# Substitutions in a nanobody against a DUF86 domain-containing protein

The target, a DUF86 domain-containing protein or one domain of it: MRNDRIFIEHILISISAIESFIKDVDKNHFLKNRMIQSAIIREIEIIGEAAKNISKETRNKNRHIPWKQITGMRDQLIHHYFGVDLQLVWNTIVKAISPLKKQIENLRKELS

The starting nanobody: EVQLVESGGGLVQAGGSLRLSCVASGITIDEHSMAWYRQPPGNERDWVATILGFFIEYADSVKGRFTVSRDNAKNTLYLQMNSLEPEDTATYYCWDTNDRIWGQGTLVTVSS

This is the structural model for those sequences.
């Protein structure tokens, strides 16, 4: 439980990194830029790993956050033999990252 | 200013179906984490489902019977409820988790 704050901070740092990486980047640029793709995928992995380490108690108290989807996000985006689903990665960062950030910021405030 | 208006509640026989609607104004619903909650008579509000980007998560008690969807053109969130049971009797609320705004609720009564 006390370690939850550390992992919450890791999630927020990685979200901020993703936001920085896509500043002034559109979908076509993202799809053609392997460096941005790799950077975002790494941050998504960090988010998923940090979420796994948040206590079950905290996750159960905050069911409005889709913990199962967040912790499984890497496996949904990366296929062992087929590589990365770049469309799904892009859709995830443009549709989900900002609302997720707000959810995690609210959680941080509640654990203070 | 954010406003959420639920509708579609009513009396239904066990085994029946209803579709609830939540019309939003002051936000674009696909940019927010949205949720359905329900409050059975004399009980606390219970989480039902969350939609965040493409991630959808359901409470175990409704999984397989309830479906969340959005119509972005109408700025409307839906809850399709199938195979209703008397224990599903509750006031159902739409929740904008990002702004922490509740709708007024719509009553669903499931009779045996």

The site is mostly helical. Target residues W67 to Q76 form one part, T92 to E110 another, and a loop from R63 to P66 adjoins them. Nonpolar target residues such as P66, M73, A96 and P99 lie among charged ones, including K68, K95 and E110.

Both chains are numbered sequentially, so nanobody positions follow no antibody numbering scheme. All structures and binding effects here are computed predictions, not measurements. Each candidate is made from the best design so far and compared with it, and substitutions are always in the binder.

## L52V and G53R

In CDR2, L52 rests against target P66, A96, P99 and L100, while G53 grazes target K95 and A96. My read on shortening the leucine and adding an arginine is a probable loss in predicted affinity, so the starting design stays.

The candidate cannot be placed reliably on the target. Valine may underfill the nonpolar patch, or arginine may crowd target K95, but the two effects cannot be separated.

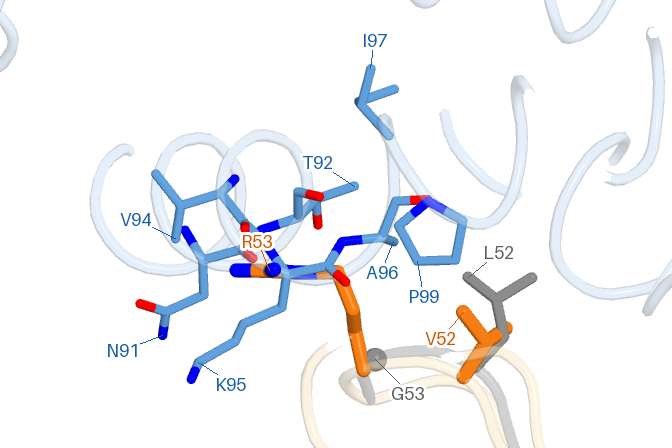
L52V and G53R overlaid on the earlier pose near target K95, A96 and P99, with old side chains gray, new ones orange and target residues blue. In every panel, a dashed line is a polar contact in that particular model; the text goes by what most predictions agree on, which may be fewer bonds.

## T28N and D30E

In CDR1, T28 has no consistent target contact, and D30 forms a salt bridge with target K95. The predicted effect of this pair on binding is unfavorable, and it is dropped.

No dependable pose emerges. Glutamate keeps the negative charge, so its extra length may be the problem, though T28N could also be responsible.

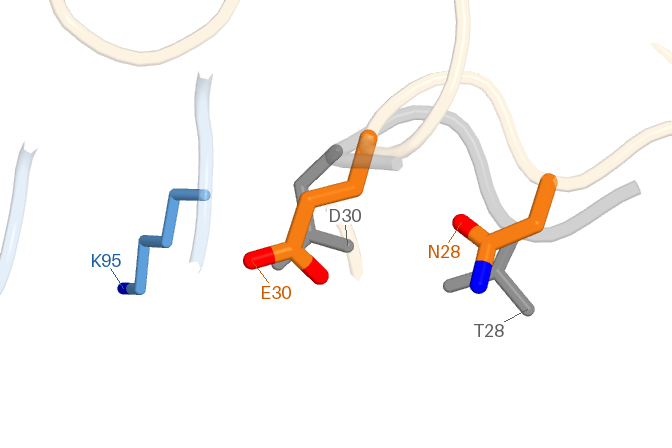
D30E and T28N, with target K95.

## H32V

H32, in CDR1, only brushes target P99. With valine here, the binder is predicted to outperform the starting design by a wide margin, and H32V is carried forward.

Valine also only brushes P99, and the gains appear elsewhere. Binder W47 and W95 now pack against target H64, and binder N98 hydrogen-bonds to the backbone of target P99. A compact, β-branched side chain may shape CDR1 so that neighboring parts of the binder seat better.

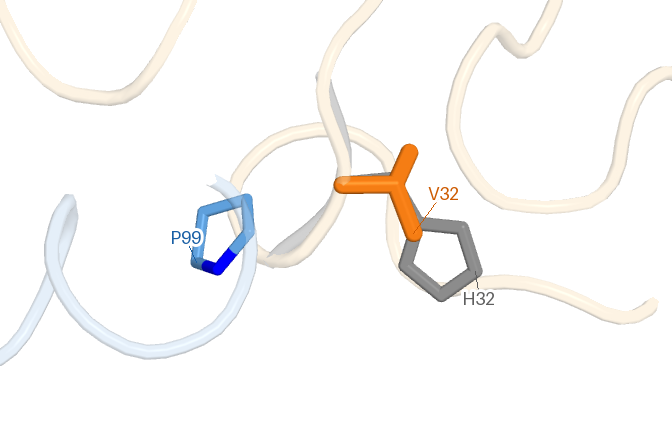
H32V, with target P99.

## R100A

R100, in CDR3, lies against target N106 and forms a salt bridge with target E110. Trimming it to alanine probably costs affinity, according to the prediction, so arginine stays.

Alanine makes no lasting target contact. The likely reason for the loss is that a methyl group has neither the reach nor the charge to engage E110.

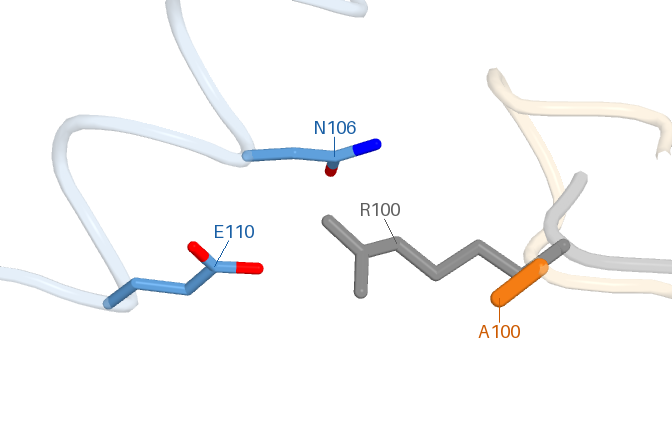
R100A, with target N106 and E110.

## F55W

F55, in CDR2, packs against target Q69 and M73. The computed effect of tryptophan on binding is favorable, and F55W joins H32V.

W55 keeps those contacts and adds target I70, T92 and A96. Its larger ring system spans both helical parts of the site, probably burying enough extra surface to outweigh a lost hydrogen bond from binder E57 to the backbone of target W67.

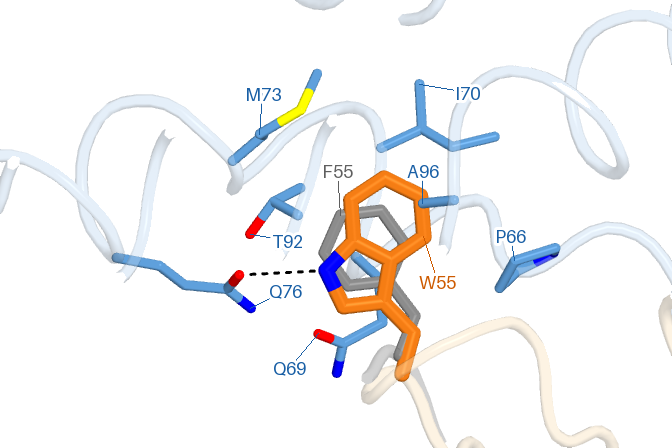
F55W, with target Q69, I70, M73, T92 and A96.

## E31K

E31, in CDR1, makes only glancing contact with target P99. With its charge reversed, the binder is expected to perform like the best design so far, and the substitution is not kept.

Lysine is just as peripheral. Neither side chain has a charged partner on the target, which may explain the indifference.

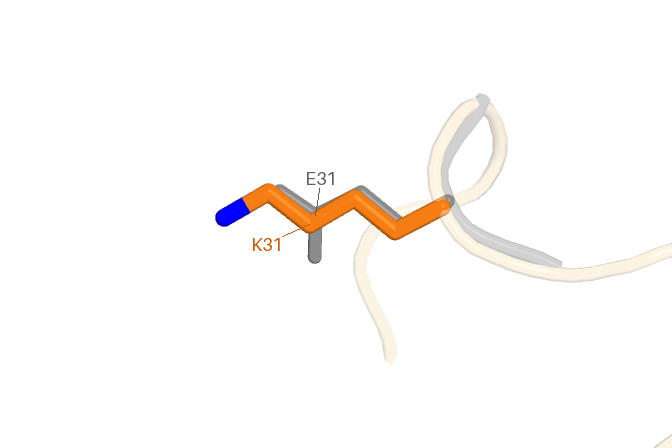
E31K, with no target residue near enough to draw.

## V32L

This candidate lengthens V32, the CDR1 residue at the fringe of target P99, to leucine. I read the prediction as a large loss in affinity, so valine stays.

Leucine has no stable target contact. Binder D30 loses its salt bridge to target K95, binder S33 its hydrogen bond to target Q103, and binder W47 its packing against target H64. New hydrogen bonds, from binder T50 to the target R63 backbone and from binder N98 to target Q103, evidently do not compensate. Since histidine and leucine both trail valine, this position seems to need a small shape that supports its neighbors.

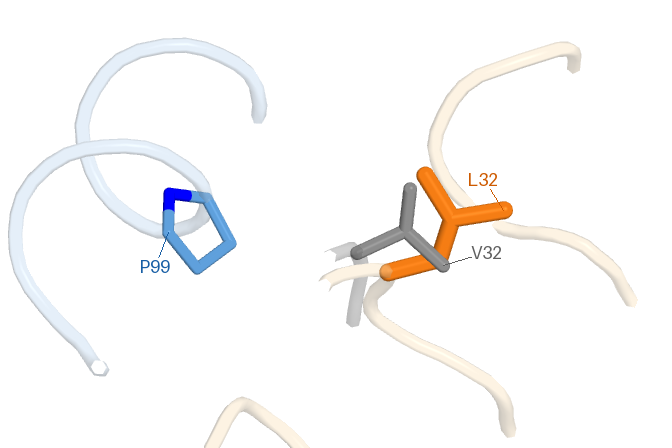
V32L, with target P99.

## S33K and E57V

S33, in CDR1, touches and hydrogen-bonds to target Q103. E57, in CDR2, lies along target P66, K68 and Q69 and hydrogen-bonds to the backbone of K68 and Q69. The modelled effect on binding is strongly unfavorable, and neither substitution is kept.

The complex has no trustworthy arrangement. Valine's side chain cannot form glutamate's hydrogen bonds, and lysine may be too long beside Q103. Either could contribute.

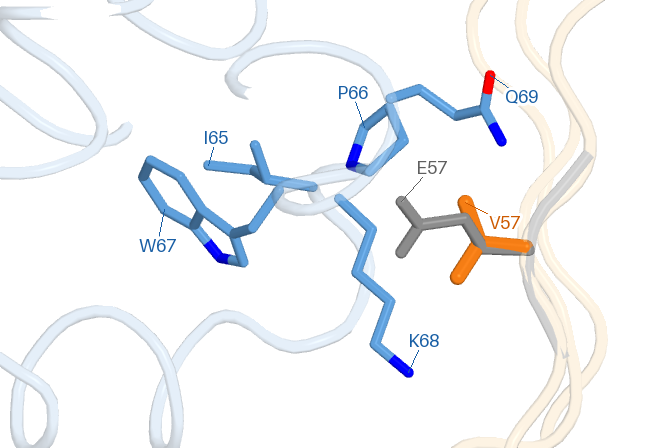
E57V overlaid on the earlier pose, with target P66, W67, K68 and Q69.

## G53W

G53, in CDR2, has no side chain and scarcely reaches target K95. With tryptophan here, the binder is predicted to underperform the best design so far, and glycine stays.

W53 contacts target L88, N91, T92, K95 and A96. However, the bridge from binder D30 to K95 disappears, as does the packing of binder W47 on target H64 and binder F54 on target N91. The ring appears to win its contacts by displacing more useful ones.

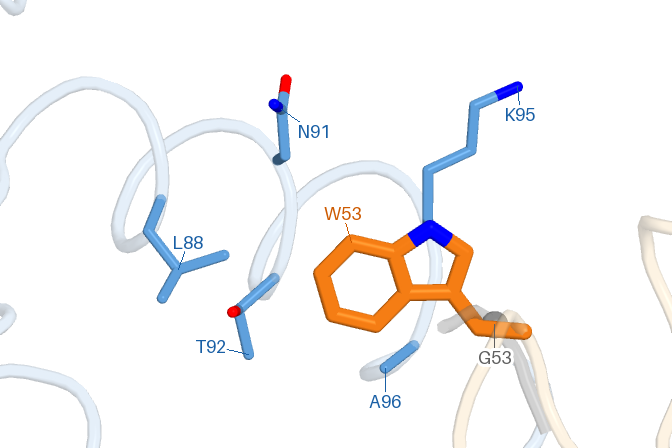
G53W, with target L88, N91, T92, K95 and A96.

## V32L and T50L

V32 skims target P99, while T50, in CDR2, sits against target H64 and hydrogen-bonds to its backbone. My reading of the double leucine candidate is a large drop in predicted affinity, and it is set aside.

No reliable pose is available to inspect. V32L was already very costly alone, so this result says little about T50L.

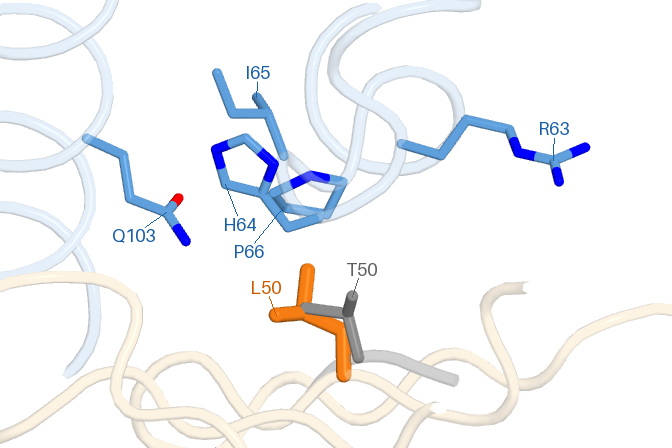
T50L, with target R63, H64, P66 and Q103.

## I29L

I29, in CDR1, makes no sustained contact with the target. The predicted effect of leucine on binding is essentially null, and isoleucine stays.

Leucine does not engage the target either. Unlike position 32, this position apparently tolerates an exchange between similar nonpolar residues.

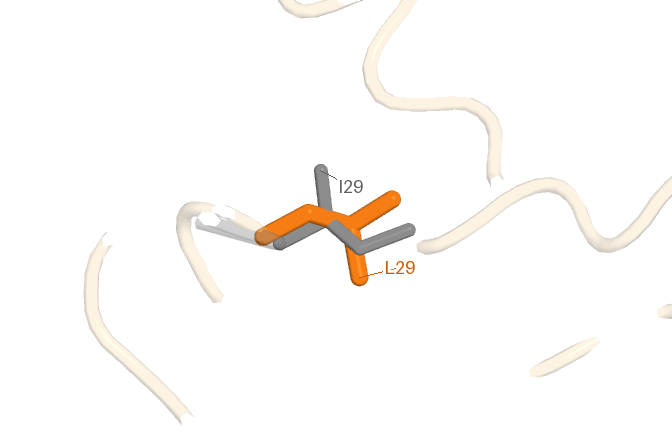
I29L, with no target residue close enough to show.

## G53K

Here lysine replaces G53, at the edge of target K95. The binder is computed to fall far below the best design so far, and the substitution is discarded.

K53 presses against target K95 and A96, while binder D30 loses its bridge to K95 and binder W47 loses contact with target H64. Crowding, compounded by a positive charge beside K95, is a plausible explanation.

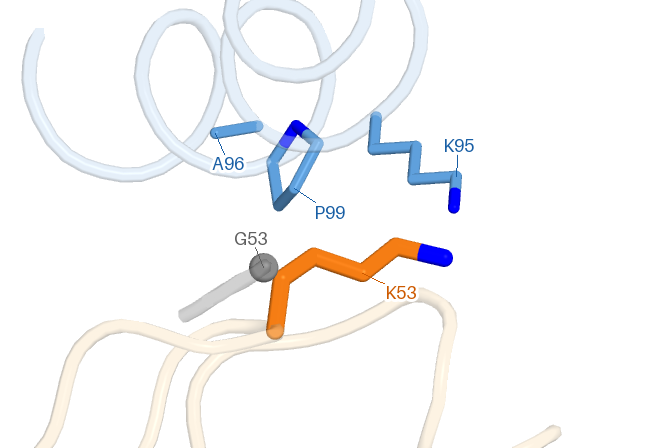
G53K, with target K95, A96 and P99.

## G53E

The same glycine, in light contact with target K95, now becomes glutamate. The prediction points to a probable loss in affinity, so G53 remains.

E53 packs against target K95 and A96 without forming a salt bridge. Binder D30 and F54 lose their interactions with K95, and binder W55 loses target I70. Aromatic, positive and negative side chains all fare worse here, suggesting that the loop needs glycine's small size or backbone freedom.

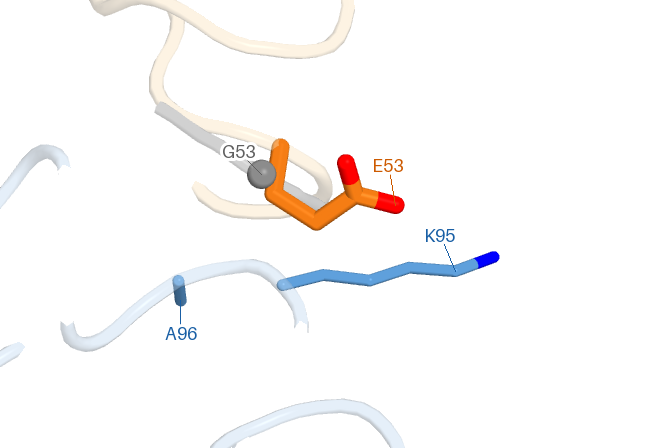
G53E, with target K95 and A96.

## T50Y

T50, in CDR2, contacts target H64 through packing and a hydrogen bond to its backbone. The computed effect of tyrosine on binding is about neutral, and threonine is retained.

Y50 touches target H64, P66 and Q69 and hydrogen-bonds to Q69, while binder W55 gains P66. In exchange, the bond to the H64 backbone goes, binder W47 leaves H64, and binder E57 loses P66 and its bond to the target K68 backbone. A large residue fits, but the gains and losses seem to cancel.

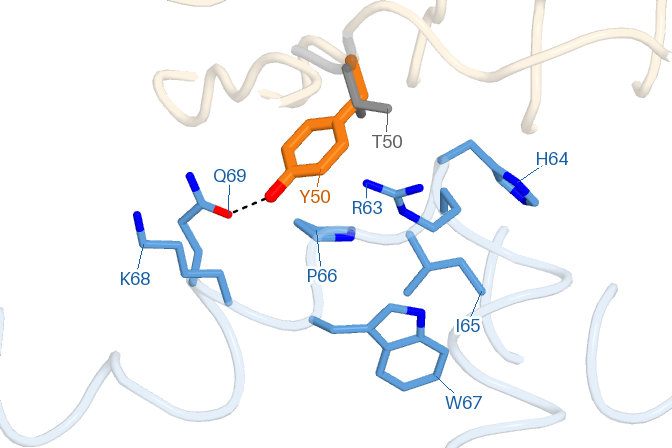
T50Y, with target H64, P66, K68 and Q69.

## D30Y

D30, in CDR1, pairs its negative charge with target K95. With tyrosine instead, the binder is expected to underperform the best design so far, and aspartate stays.

Y30 finds no steady partner. Removing the salt bridge without replacing it is the simplest explanation.

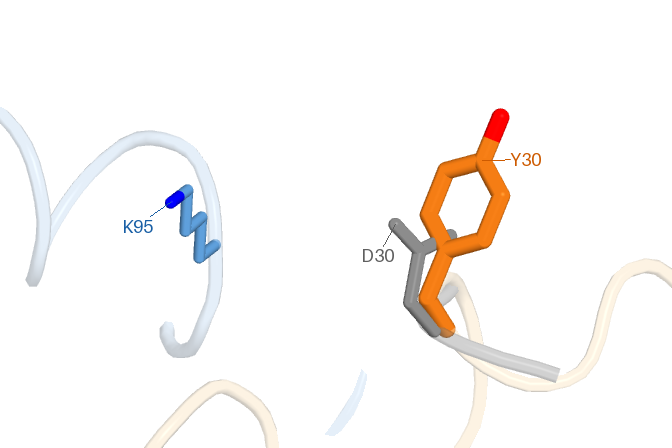
D30Y, with target K95.

## I56S

I56, in CDR2, lightly touches target Q69. My read on serine is probably no real difference in predicted affinity, so it is not carried forward.

The backbone of S56 hydrogen-bonds to Q69, while binder E57 trades its bond to the Q69 backbone for one to the backbone of target W67. This looks like a rearrangement among bonds of similar value.

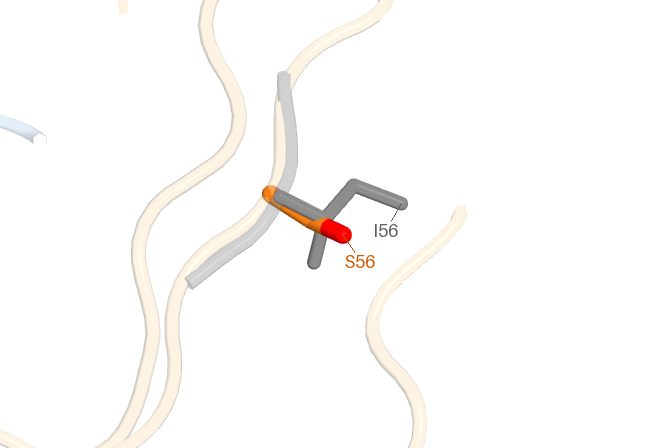
I56S, with no target residue within drawing range.

## S33A and F54D

S33, in CDR1, packs against and hydrogen-bonds to target Q103. F54, in CDR2, leans on target N91 and K95. The pair's predicted effect on binding is favorable, and both substitutions join H32V and F55W.

A33 still touches Q103, without the hydrogen bond. D54 packs against K95 and forms a salt bridge with it, while binder D30 loses its own. Position 54 may be a better place from which to pair with that lysine, but neither substitution is tested alone, so the credit belongs to the pair.

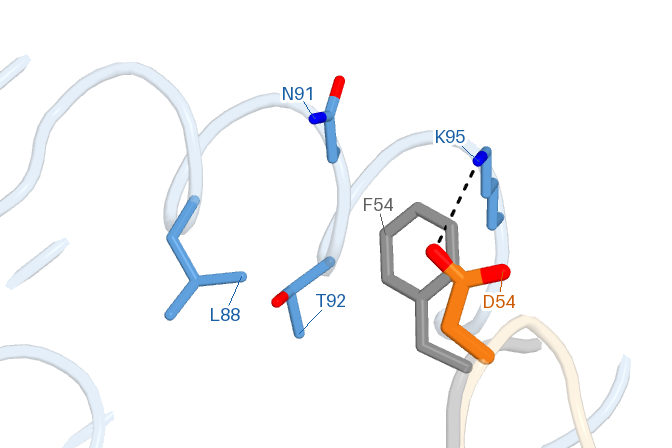
F54D, with target L88, N91, T92 and K95.

## E57R

E57, in CDR2, rests on target P66, K68 and Q69, with hydrogen bonds to the K68 and Q69 backbone. With arginine, the binder is modelled to perform far worse than the best design so far, and glutamate stays.

The nanobody adopts a different pose, in which R57 touches target K23 and hydrogen-bonds to its backbone. Arginine's side chain cannot accept hydrogen bonds from backbone NH groups and would bring positive charge near target K68, which probably disfavors the original placement.

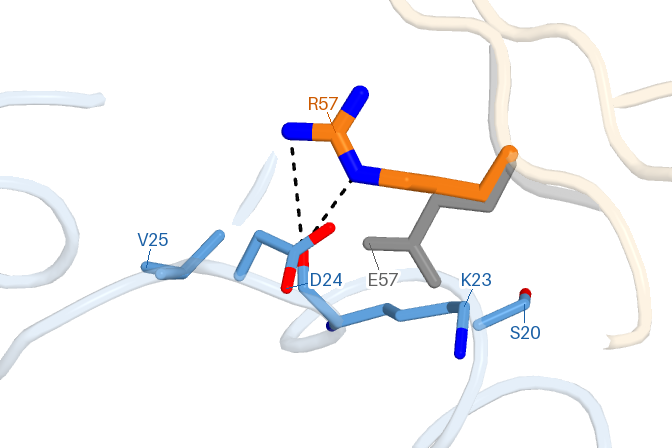
E57R, with the earlier binder overlaid on the candidate's pose near target S20, K23, D24 and V25.

## E57I

The same glutamate, bonded to the backbone of target K68 and Q69, now becomes isoleucine. The predicted effect on binding is strongly unfavorable, and E57 is again kept.

I57 retains only target P66. Binder W55 loses target I70, and binder T97 loses its hydrogen bond to target Q103. Binder K63 is no longer close to the like-charged target K68, but that relief is evidently insufficient. Both positive and nonpolar replacements do poorly, suggesting that the carboxylate matters, plausibly by accepting hydrogen bonds from exposed NH groups at the start of the target helix.

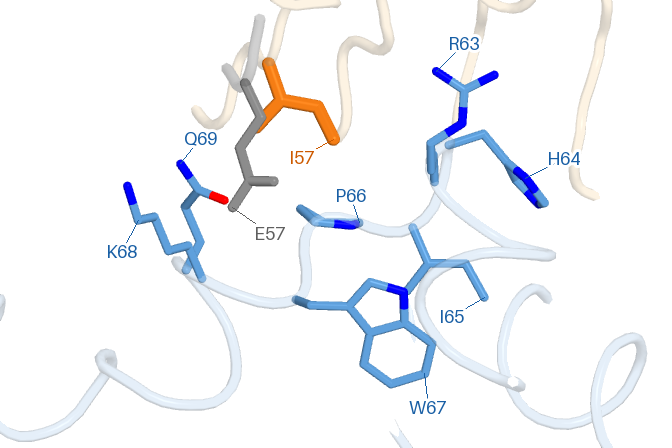
E57I, with target P66, W67, K68 and Q69.

## The design with H32V, S33A, F54D and F55W

The best design overall has this sequence: EVQLVESGGGLVQAGGSLRLSCVASGITIDEVAMAWYRQPPGNERDWVATILGDWIEYADSVKGRFTVSRDNAKNTLYLQMNSLEPEDTATYYCWDTNDRIWGQGTLVTVSS

It is predicted to bind far better than the starting nanobody, and its interface is modelled with confidence.

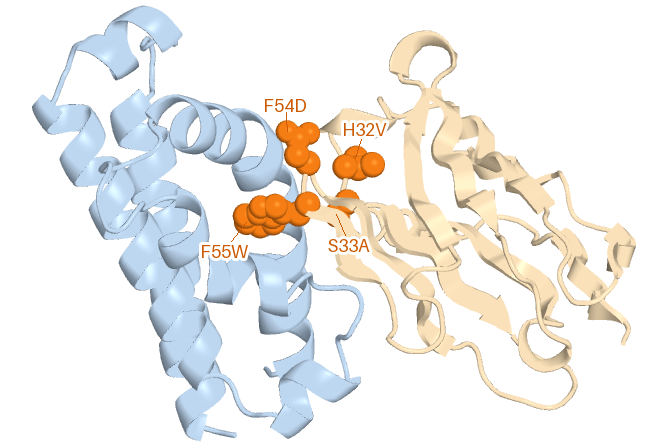
The whole final complex, with the target pale blue, the binder pale orange and the side chains of H32V, S33A, F54D and F55W as orange spheres.

## What this target wants from a binder

The predictions favor a nonpolar center supplied by CDR2. Binder L52 covers target P66, A96, P99 and L100, and a large aromatic residue at 55 reaches from target I70 and M73 to T92 and A96.

Around that center, they favor well-placed charged groups: glutamate at 57 for the backbone of target K68 and Q69, arginine at 100 for target E110, and an aspartate for target K95. In the final design that aspartate is at 54, introduced together with alanine at 33. Binder W47, T50 and W95 gather around target H64, binder D46 pairs with target R63, and binder T97 and N98 hydrogen-bond along the target helix from P99 to N106, although most of these positions are untested.

Residues with little direct contact matter too, with valine favored at binder position 32 and glycine at 53. The substitutions tried at 29, 31 and 56 make little predicted difference. The predictions argue against enlarging 32 or 53, putting positive charge beside target K95, leaving that lysine without an acidic partner, or removing the charged side chains of binder E57 and R100.